# A helical minibinder against a DUF6483 family protein

The starting design was a 67-residue minibinder with two helices, both laid against a largely helical DUF6483 family protein from Thermocaproicibacter melissae. All structures and outcomes described here came from models, and none was checked by experiment.

Target sequence: MFYENDWVMRQINMLVQFAARVIFHKDTVEYDIEDESNLTDTDDLYLKIQKLLQEGKICEAEDLLFENRSDTEAYLTLALDFYQKLSKMSDEELEQHNFSRQEIYDGLKEVLFRFKGMPELPVEL

Starting binder: NLKEKAFSFIKSLLKILLKLQAKIIEEAASSGESEEEVKKRFRDDWAFYEKIKKEIIEEYEKREAAQ

Predicted complex (target, then binder):
Amino acid sequence: MFYENDWVMRQINMLVQFAARVIFHKDTVEYDIEDESNLTDTDDLYLKIQKLLQEGKICEAEDLLFENRSDTEAYLTLALDFYQKLSKMSDEELEQHNFSRQEIYDGLKEVLFRFKGMPELPVEL
Amino acid sequence: NLKEKAFSFIKSLLKILLKLQAKIIEEAASSGESEEEVKKRFRDDWAFYEKIKKEIIEEYEKREAAQ
């Protein structure tokens, strides 16, 4: 299954690169807390997700990400940062925590397609 | 199969790009942004989309040839 995972990994990397370039006009997207003395709701979500990831609770972290979905650019940045970090994990590390590269790809697509800040197209392509 | 996955991915990117262009047009109308500025953003984003599309097509063709 290595060739399948390599292909999915390229699609993940290209999708992150595409979103960074066309949505944010940047080479990369990374979530940063701007003011630690005045945390936003998205900052709080970020910290909870990072704690879950440090504990190896990848599925729970993804669940929390979607439970707190928002139409803000800060949330989209957080979601892109989240899947980018997961994509850098080895196949073994992902499998140990009941996750897969396909789930990274599916989750990333879901975040981008559900972003309500963009108008819907009148006709599906 | 690999061809279907490549096609589906390219279609997904196009869908995102077209949604963003619709948003850019909407914002330009309300903000008074110049037609040339809007056109430049479209050209740059389309060029990047075409680059990614070409890379995906080349990669799937290479992988199929190796099979």
């Amino acid at each position: 299954m290595f060739y399948e995972n390599d292909w999915v990994m390229r699609q993940i990397n290209m999708l992150v690169q595409f979103a960074a370039r066309v949505i944010f006009h940047k080479d990369t997207v990374e979530y940063d807390i701007e003011d630690e003395s005045n945390l936003t709701d998205t900052d709080d979500l970020y910290l909870k997700i990072q704690k879950l990831l440090q504990e190896g609770k990848i599925c729970e972290a993804e669940d929390l990400l979607f439970e707190n979905r928002s139409d803000t650019e800060a949330y989209l940045t957080l979601a892109l940062d989240f899947y980018q970090k997961l994509s850098k994990m080895s196949d073994e590390e992902l499998e140990q925590h009941n996750f897969s590269r396909q789930e990274i790809y599916d989750g990333l697509k879901e975040v981008l397609f559900r972003f309500k800040g963009m108008p819907e197209l009148p006709v599906e392509l | 199969n690999l061809k279907e996955k490549a096609f589906s991915f390219i279609k997904s990117l196009l869908k995102i790009l077209l949604k963003l262009q619709a948003k850019i047009i909407e914002e330009a109308a309300s903000s008074g942004e110049s037609e040339e500025e809007v056109k430049k953003r479209f050209r740059d984003d389309w060029a990047f989309y075409e680059k990614i599309k070409k890379e995906i097509i080349e990669e799937y063709e290479k992988r199929e040839a190796a099979q």

The binder's first helix presented a mostly nonpolar face. Its L2 and A6 sat on target W7, and its F9 lay among target Q11, M14, L15 and Y105. Further along, binder L13, I16 and L20 covered a patch formed by target F18, V22, I23, L112, F113 and M118. Binder K11, K15 and K19 met the target's C-terminal loop.

The second helix ran alongside, with binder D45 on target V22, binder F48 and Y49 on target F18, and binder I56, E59, Y60 and R63 around target W7. Each variant was made from the best design so far, called the reference, and compared with it.

## Variant 1: S12D, I16P and D45E

Together, S12D, I16P and D45E were predicted to weaken binding greatly. Binder S12 had touched target F113, I16 had packed on target F18, L112 and F113, and D45 had rested on target V22. The variant could not be placed with confidence, so its new contacts were unknown. Proline lacks the backbone NH that a helix needs, and aspartate is costly to bury beside an aromatic ring, so either could have contributed. The starting design remained the reference.

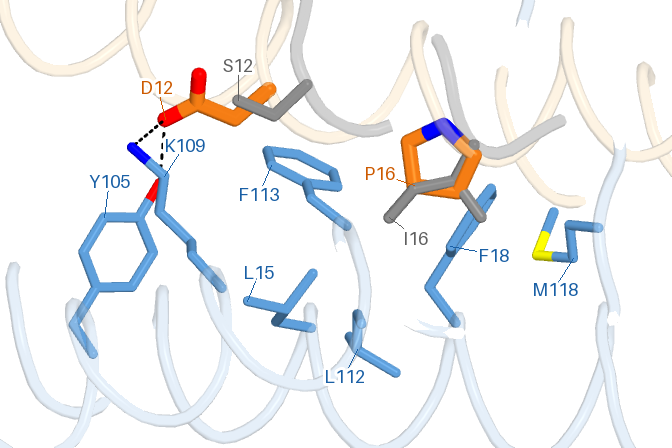
The I16P and S12D swaps near target F18, L112 and F113, with old side chains in gray, new ones in orange and target residues in blue. Each close-up shows one of several predicted models, with close polar atoms joined by dashes; the text follows the consensus of the predictions, so the two can differ.

## Variant 2: S12Y, D45F and R63F

A large loss of binding was predicted for S12Y, D45F and R63F, and the swaps were dropped. Aromatic rings replaced the binder's small serine against target F113, its aspartate against target V22, and an arginine that had lain on target W7 while hydrogen bonding to the backbone of target Y3. No reliable pose emerged. Phenylalanine cannot make that side-chain hydrogen bond, and the rings may have been too bulky, but the effects could not be separated.

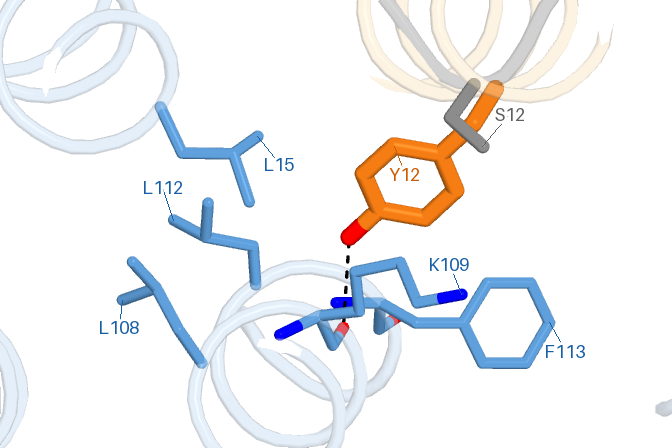
The S12Y swap with target L15, K109, L112 and F113.

## Variant 3: K11H, A22I and D45N

The combination of K11H, A22I and D45N was also predicted to impair binding severely. In the reference, binder K11 lay on target L125, A22 only grazed target P119, and D45 touched target V22. These were modest contacts, and with the variant's position on the target uncertain, they offered no clear explanation for so large a loss. None of the swaps was kept.

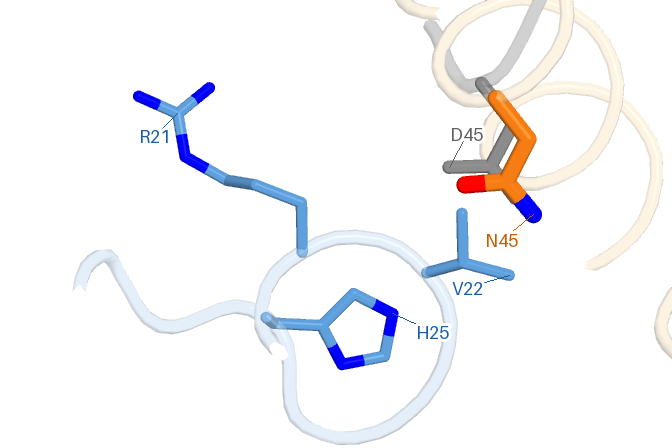
The D45N swap beside target R21, V22 and H25.

## Variant 4: L2I and D45E

L2I and D45E, though both conservative, were predicted to weaken binding sharply. Binder L2 had packed on target W7, whereas I2 made no lasting contact. Binder E45 left target V22 and merely brushed target R21, and binder E59 lost its packing on target R10. Contacts thus loosened at both ends of the interface, suggesting that side-chain shape mattered even where the chemistry was unchanged. The reference stood.

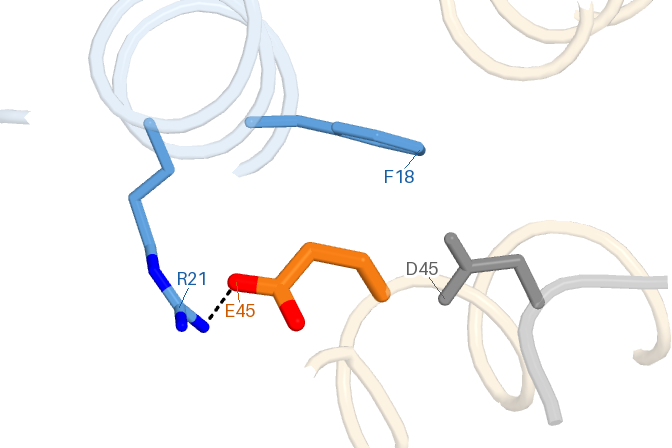
The D45E swap near target F18 and R21, with the old binder laid onto the new pose.

## Variant 5: K19W, E26M and E59D

With K19W, E26M and E59D, predicted binding fell steeply, and the variant was set aside. Binder K19 had stretched along target M118, E120 and L121, E26 had scarcely reached target P119, and E59 had lain on target W7 and R10. The model gave no dependable arrangement for the new complex. A rigid tryptophan may have followed the loop less well than lysine, and the shorter aspartate may have fallen short of its partners.

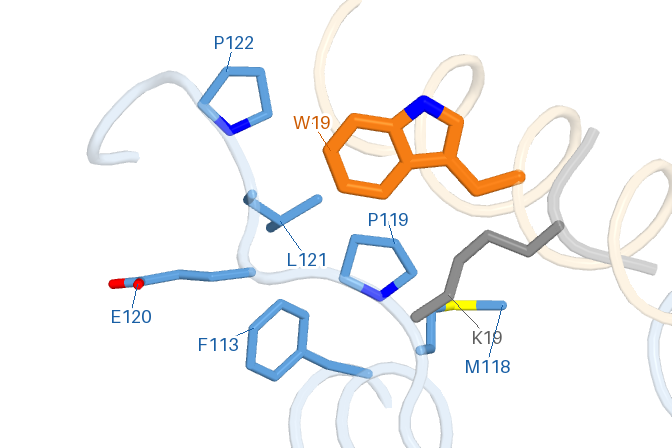
The K19W swap beside target M118, P119, E120 and L121.

## Variant 6: L13S, K19G and L20F

L13S, K19G and L20F were predicted to impair binding heavily and were not retained. Binder L13 had covered target F18, K19 had lined the loop around target M118, and L20 had sat on target V22, I23 and M118. Again there was no trustworthy pose. Serine and glycine would remove packing surface, glycine also destabilizes helices, and phenylalanine might have crowded its site.

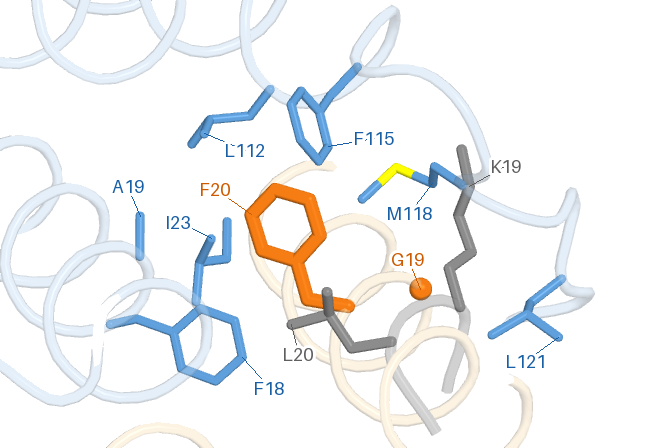
The L20F and K19G swaps among target F18, A19, I23, M118 and L121.

## Variant 7: S12L and K15I

The pair S12L and K15I was predicted to strengthen binding. Where binder S12 had touched target F113, L12 reached target L15, K109 and L125. Binder K15 had packed on target L121 and formed a salt bridge with target E124; I15 instead lay on target F113, P122 and L125. Elsewhere, binder K23 gained contact with target K116, and binder L18 left target L121.

Aliphatic side chains probably covered this largely nonpolar surface well enough to outweigh the lost salt bridge, although neither swap was tried alone. Both were carried forward in the new reference.

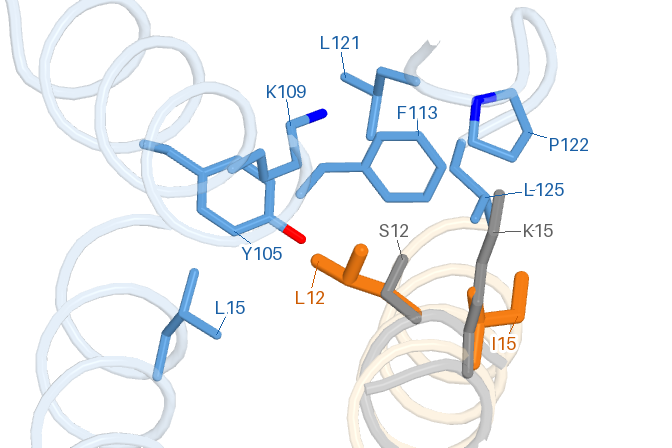
The S12L and K15I swaps with target L15, K109, F113, P122 and L125.

## Variant 8: K19R and D45E

K19R and D45E preserved both charges but were predicted to weaken binding. Binder R19 kept the lysine's contact with target M118, added target F113 and hydrogen bonded to the backbone of target P119. Binder E45 stayed on target V22 and gained a hydrogen bond to target H25. These added contacts did not explain the loss, though exposed hydrogen bonds often bring little because they replace bonds to water. The reference was unchanged.

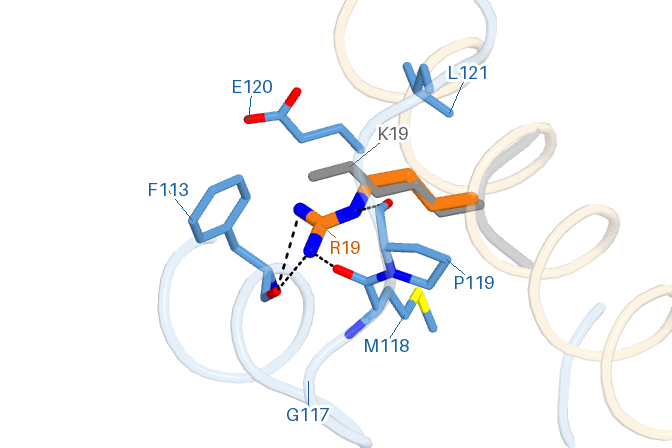
The K19R swap near target F113, M118 and P119.

## Variant 9: L20A, Y60M and K62R

Binding was predicted to improve with L20A, Y60M and K62R. Binder A20 still touched target V22 and I23, as the leucine had. Binder Y60 had only skimmed target W7, and neither M60 nor either residue at position 62 made a persistent contact. Binder L17 now packed on target F18, while binder K23 traded target K116 for a salt bridge with target E73, which also lay near the like-charged binder E27.

The smaller residue at position 20 may have let the first helix settle more comfortably, but its share was not isolated. All three swaps entered the reference.

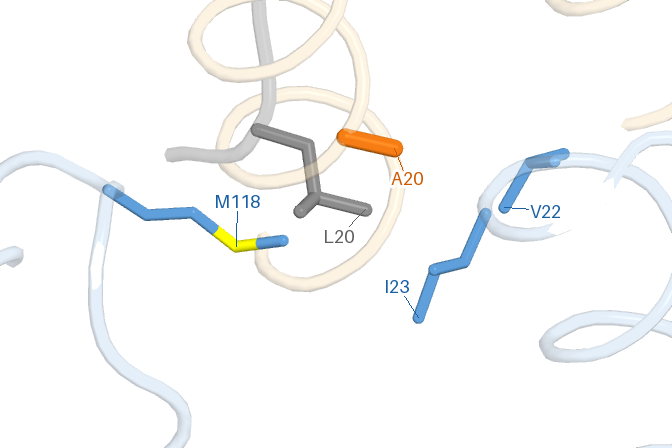
The L20A swap facing target V22, I23 and M118.

## Variant 10: I16L

On its own, I16L was predicted to strengthen binding, and it was kept. Binder I16 had packed on target F18 and L112, whereas L16 met target F18, A19 and F113. Binder L12 and I15 also picked up target F113, and binder K11 packed on target L125. Binder K19 lost a hydrogen bond to the backbone of target F113, and the salt bridge from binder K23 to target E73 disappeared.

Leucine is the same size as isoleucine but branches further from the backbone and is more at home in a helix. That shape probably suited the space between the target's two phenylalanines.

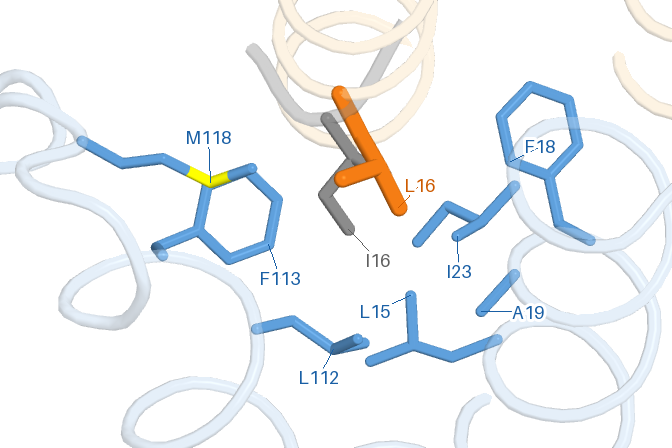
The I16L swap among target F18, A19, L112 and F113.

## Variant 11: K11L and D45W

K11L and D45W were predicted to weaken binding substantially, leaving the reference in place. Binder L11 lay on target L125 as the lysine had, and W45 extended from target V22 to H25. Binder I52 gained target F18, but binder A6 came off target W7 and binder R63 lost a salt bridge with target D6. Added bulk at one end may have shifted the binder enough to loosen the other.

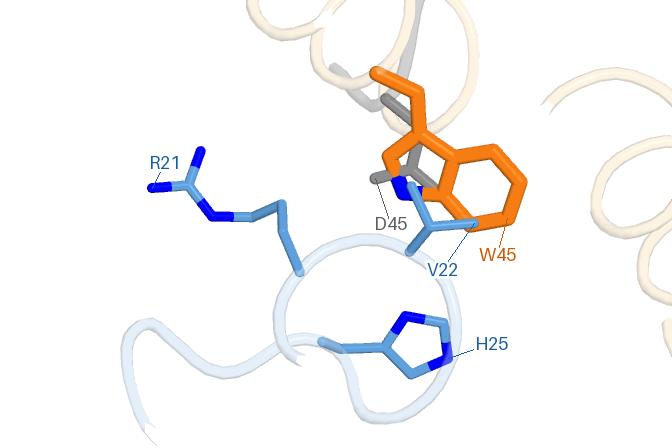
The D45W swap beside target R21, V22 and H25.

## Variant 12: A6Y, F9S and I15W

The swaps A6Y, F9S and I15W were predicted to impair binding drastically and were discarded. Binder A6 had sat against target W7, F9 among target Q11, M14, L15 and Y105, and I15 on target F113 and L121. The variant had no well-defined placement. Serine would leave the phenylalanine's site mostly empty, while tyrosine and tryptophan would demand extra room, so each was a plausible cause.

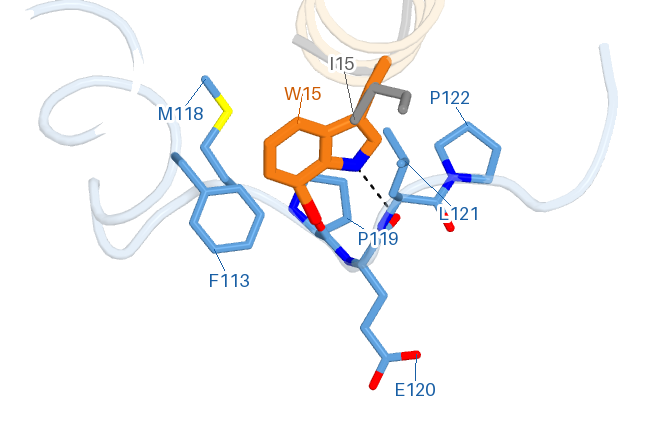
The I15W swap near target F113, M118, L121 and P122.

## Variant 13: L13D

L13D alone was enough for a large predicted weakening of binding. Binder L13 had packed on target F18, and with aspartate there the model no longer found a convincing pose. The likely reason was that a short, charged group replaced nonpolar packing in the middle of the interface, where it would have to shed water. Leucine was retained.

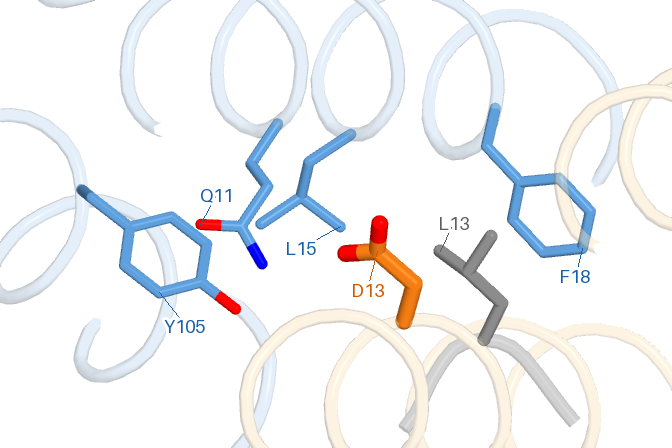
The L13D swap near target L15 and F18, with the variant laid onto the earlier design's pose.

## Variant 14: E4A and R41H

For E4A and R41H, the prediction was weaker binding. Binder position 4 had no stable target contact before or after. Binder R41 had both packed on and hydrogen bonded to target H25, and H41 kept only the packing. Binder D45 took up a hydrogen bond to that histidine and binder K23 reached target F115, but the contacts of binder K11 with target L125 and binder R63 with target D6 were lost. Arginine's reach may have helped seat the second helix. Neither swap was adopted.

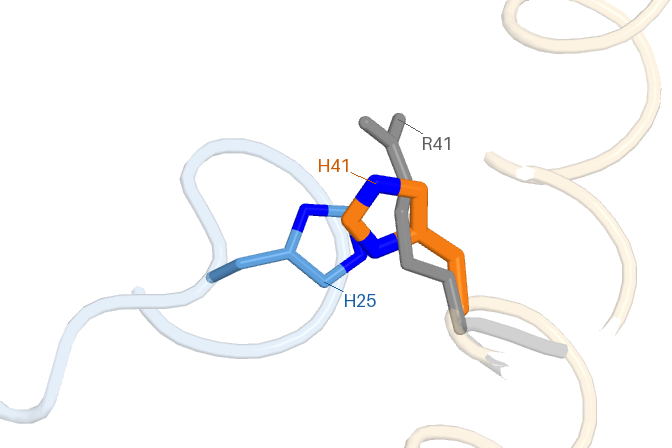
The R41H swap next to target H25.

## Variant 15: A20L and D45E

A20L and D45E were predicted to impair binding markedly, so the reference held. Binder A20 had touched target V22, and the restored leucine also reached target I23 and M118. Binder E45 stayed on target V22. Binder K5 gained target W7 and binder E27 formed a salt bridge with target K116, but binder L16 lost target A19. Leucine may have propped the helix away from the target, although D45E, present in other weakened variants, could also have been responsible.

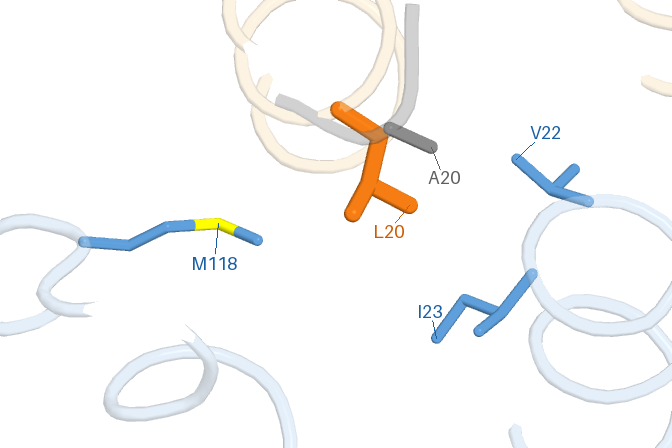
The A20L swap facing target V22, I23 and M118.

## Variant 16: K11R

K11R was predicted to leave binding essentially unchanged. Binder R11 kept the lysine's packing on target L125 and added a hydrogen bond to its backbone, while binder K19 lost target M118. This edge position seemed to accept either long, basic side chain, and the reference kept its lysine.

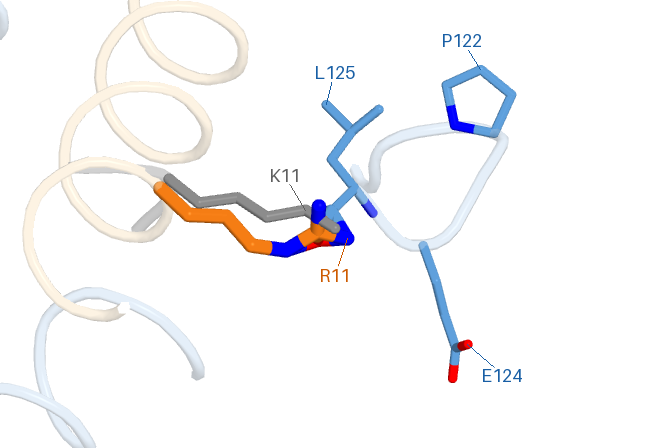
The K11R swap near target P122, E124 and L125.

## Variant 17: L16F

The single swap L16F was predicted to weaken binding greatly and was not kept. Binder F16 retained the leucine's contacts with target F18, A19 and F113 and spread to target V22, I23, L112 and M118, while binder I15 came off target F113. The ring probably overfilled a site that suited leucine, touching more of the target while disturbing the neighboring packing.

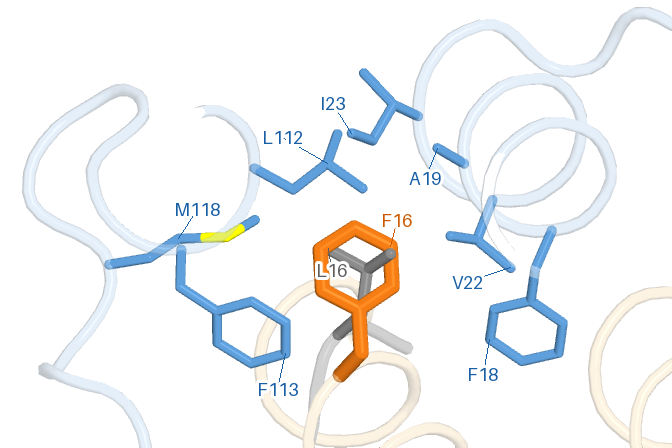
The L16F swap among target F18, A19, V22, I23, L112, F113 and M118.

## The final design

The best design overall was variant 10, which carried S12L, K15I, I16L, L20A, Y60M and K62R. It was predicted to bind far more strongly than the start, and its interface was modelled with confidence.

Final binder: NLKEKAFSFIKLLLILLLKAQAKIIEEAASSGESEEEVKKRFRDDWAFYEKIKKEIIEEMERREAAQ

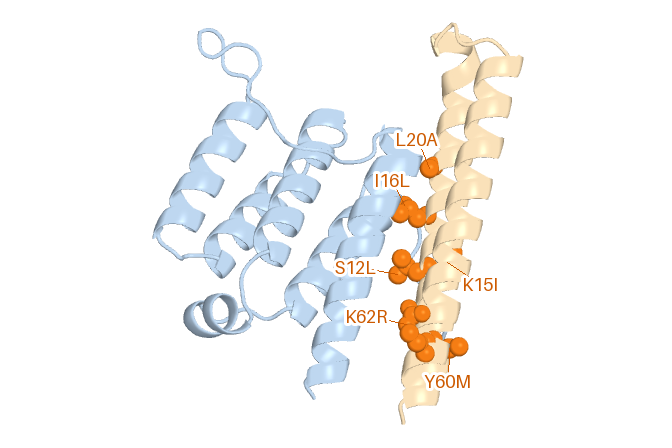
The whole final complex, with the target in pale blue, the binder in pale orange and side chains that differ from the start as orange spheres.

## What this target wants from a binder

The predictions favored a closely fitted nonpolar face on the binder's first helix. Leucines at positions 13, 16 and 17 covered target F18, and binder L12, I15 and L16 gathered around target F113, with binder F9 against target M14, L15 and Y105 and a small A20 on target V22. The clearest evidence came from single swaps: position 13 favored leucine over aspartate, and position 16 favored leucine over both isoleucine and phenylalanine.

Around this core, the best design kept binder L2, A6 and I56 on target W7 and the aromatic binder F48 and Y49 on target F18. Charged residues lined the rim, with binder R41 at target H25, E59 at target R10, R63 at target D6, and lysine or arginine at position 11. Every variant that replaced binder D45 or K19 fared worse, though always alongside other swaps, so keeping them was the cautious choice.

The predictions argued against charge or excess bulk in the core, and more tentatively against proline or glycine in the first helix and new aromatic rings around the rim. Extra contacts alone did not mean stronger predicted binding; the gains came with aliphatic side chains of a size and shape that fitted their sites.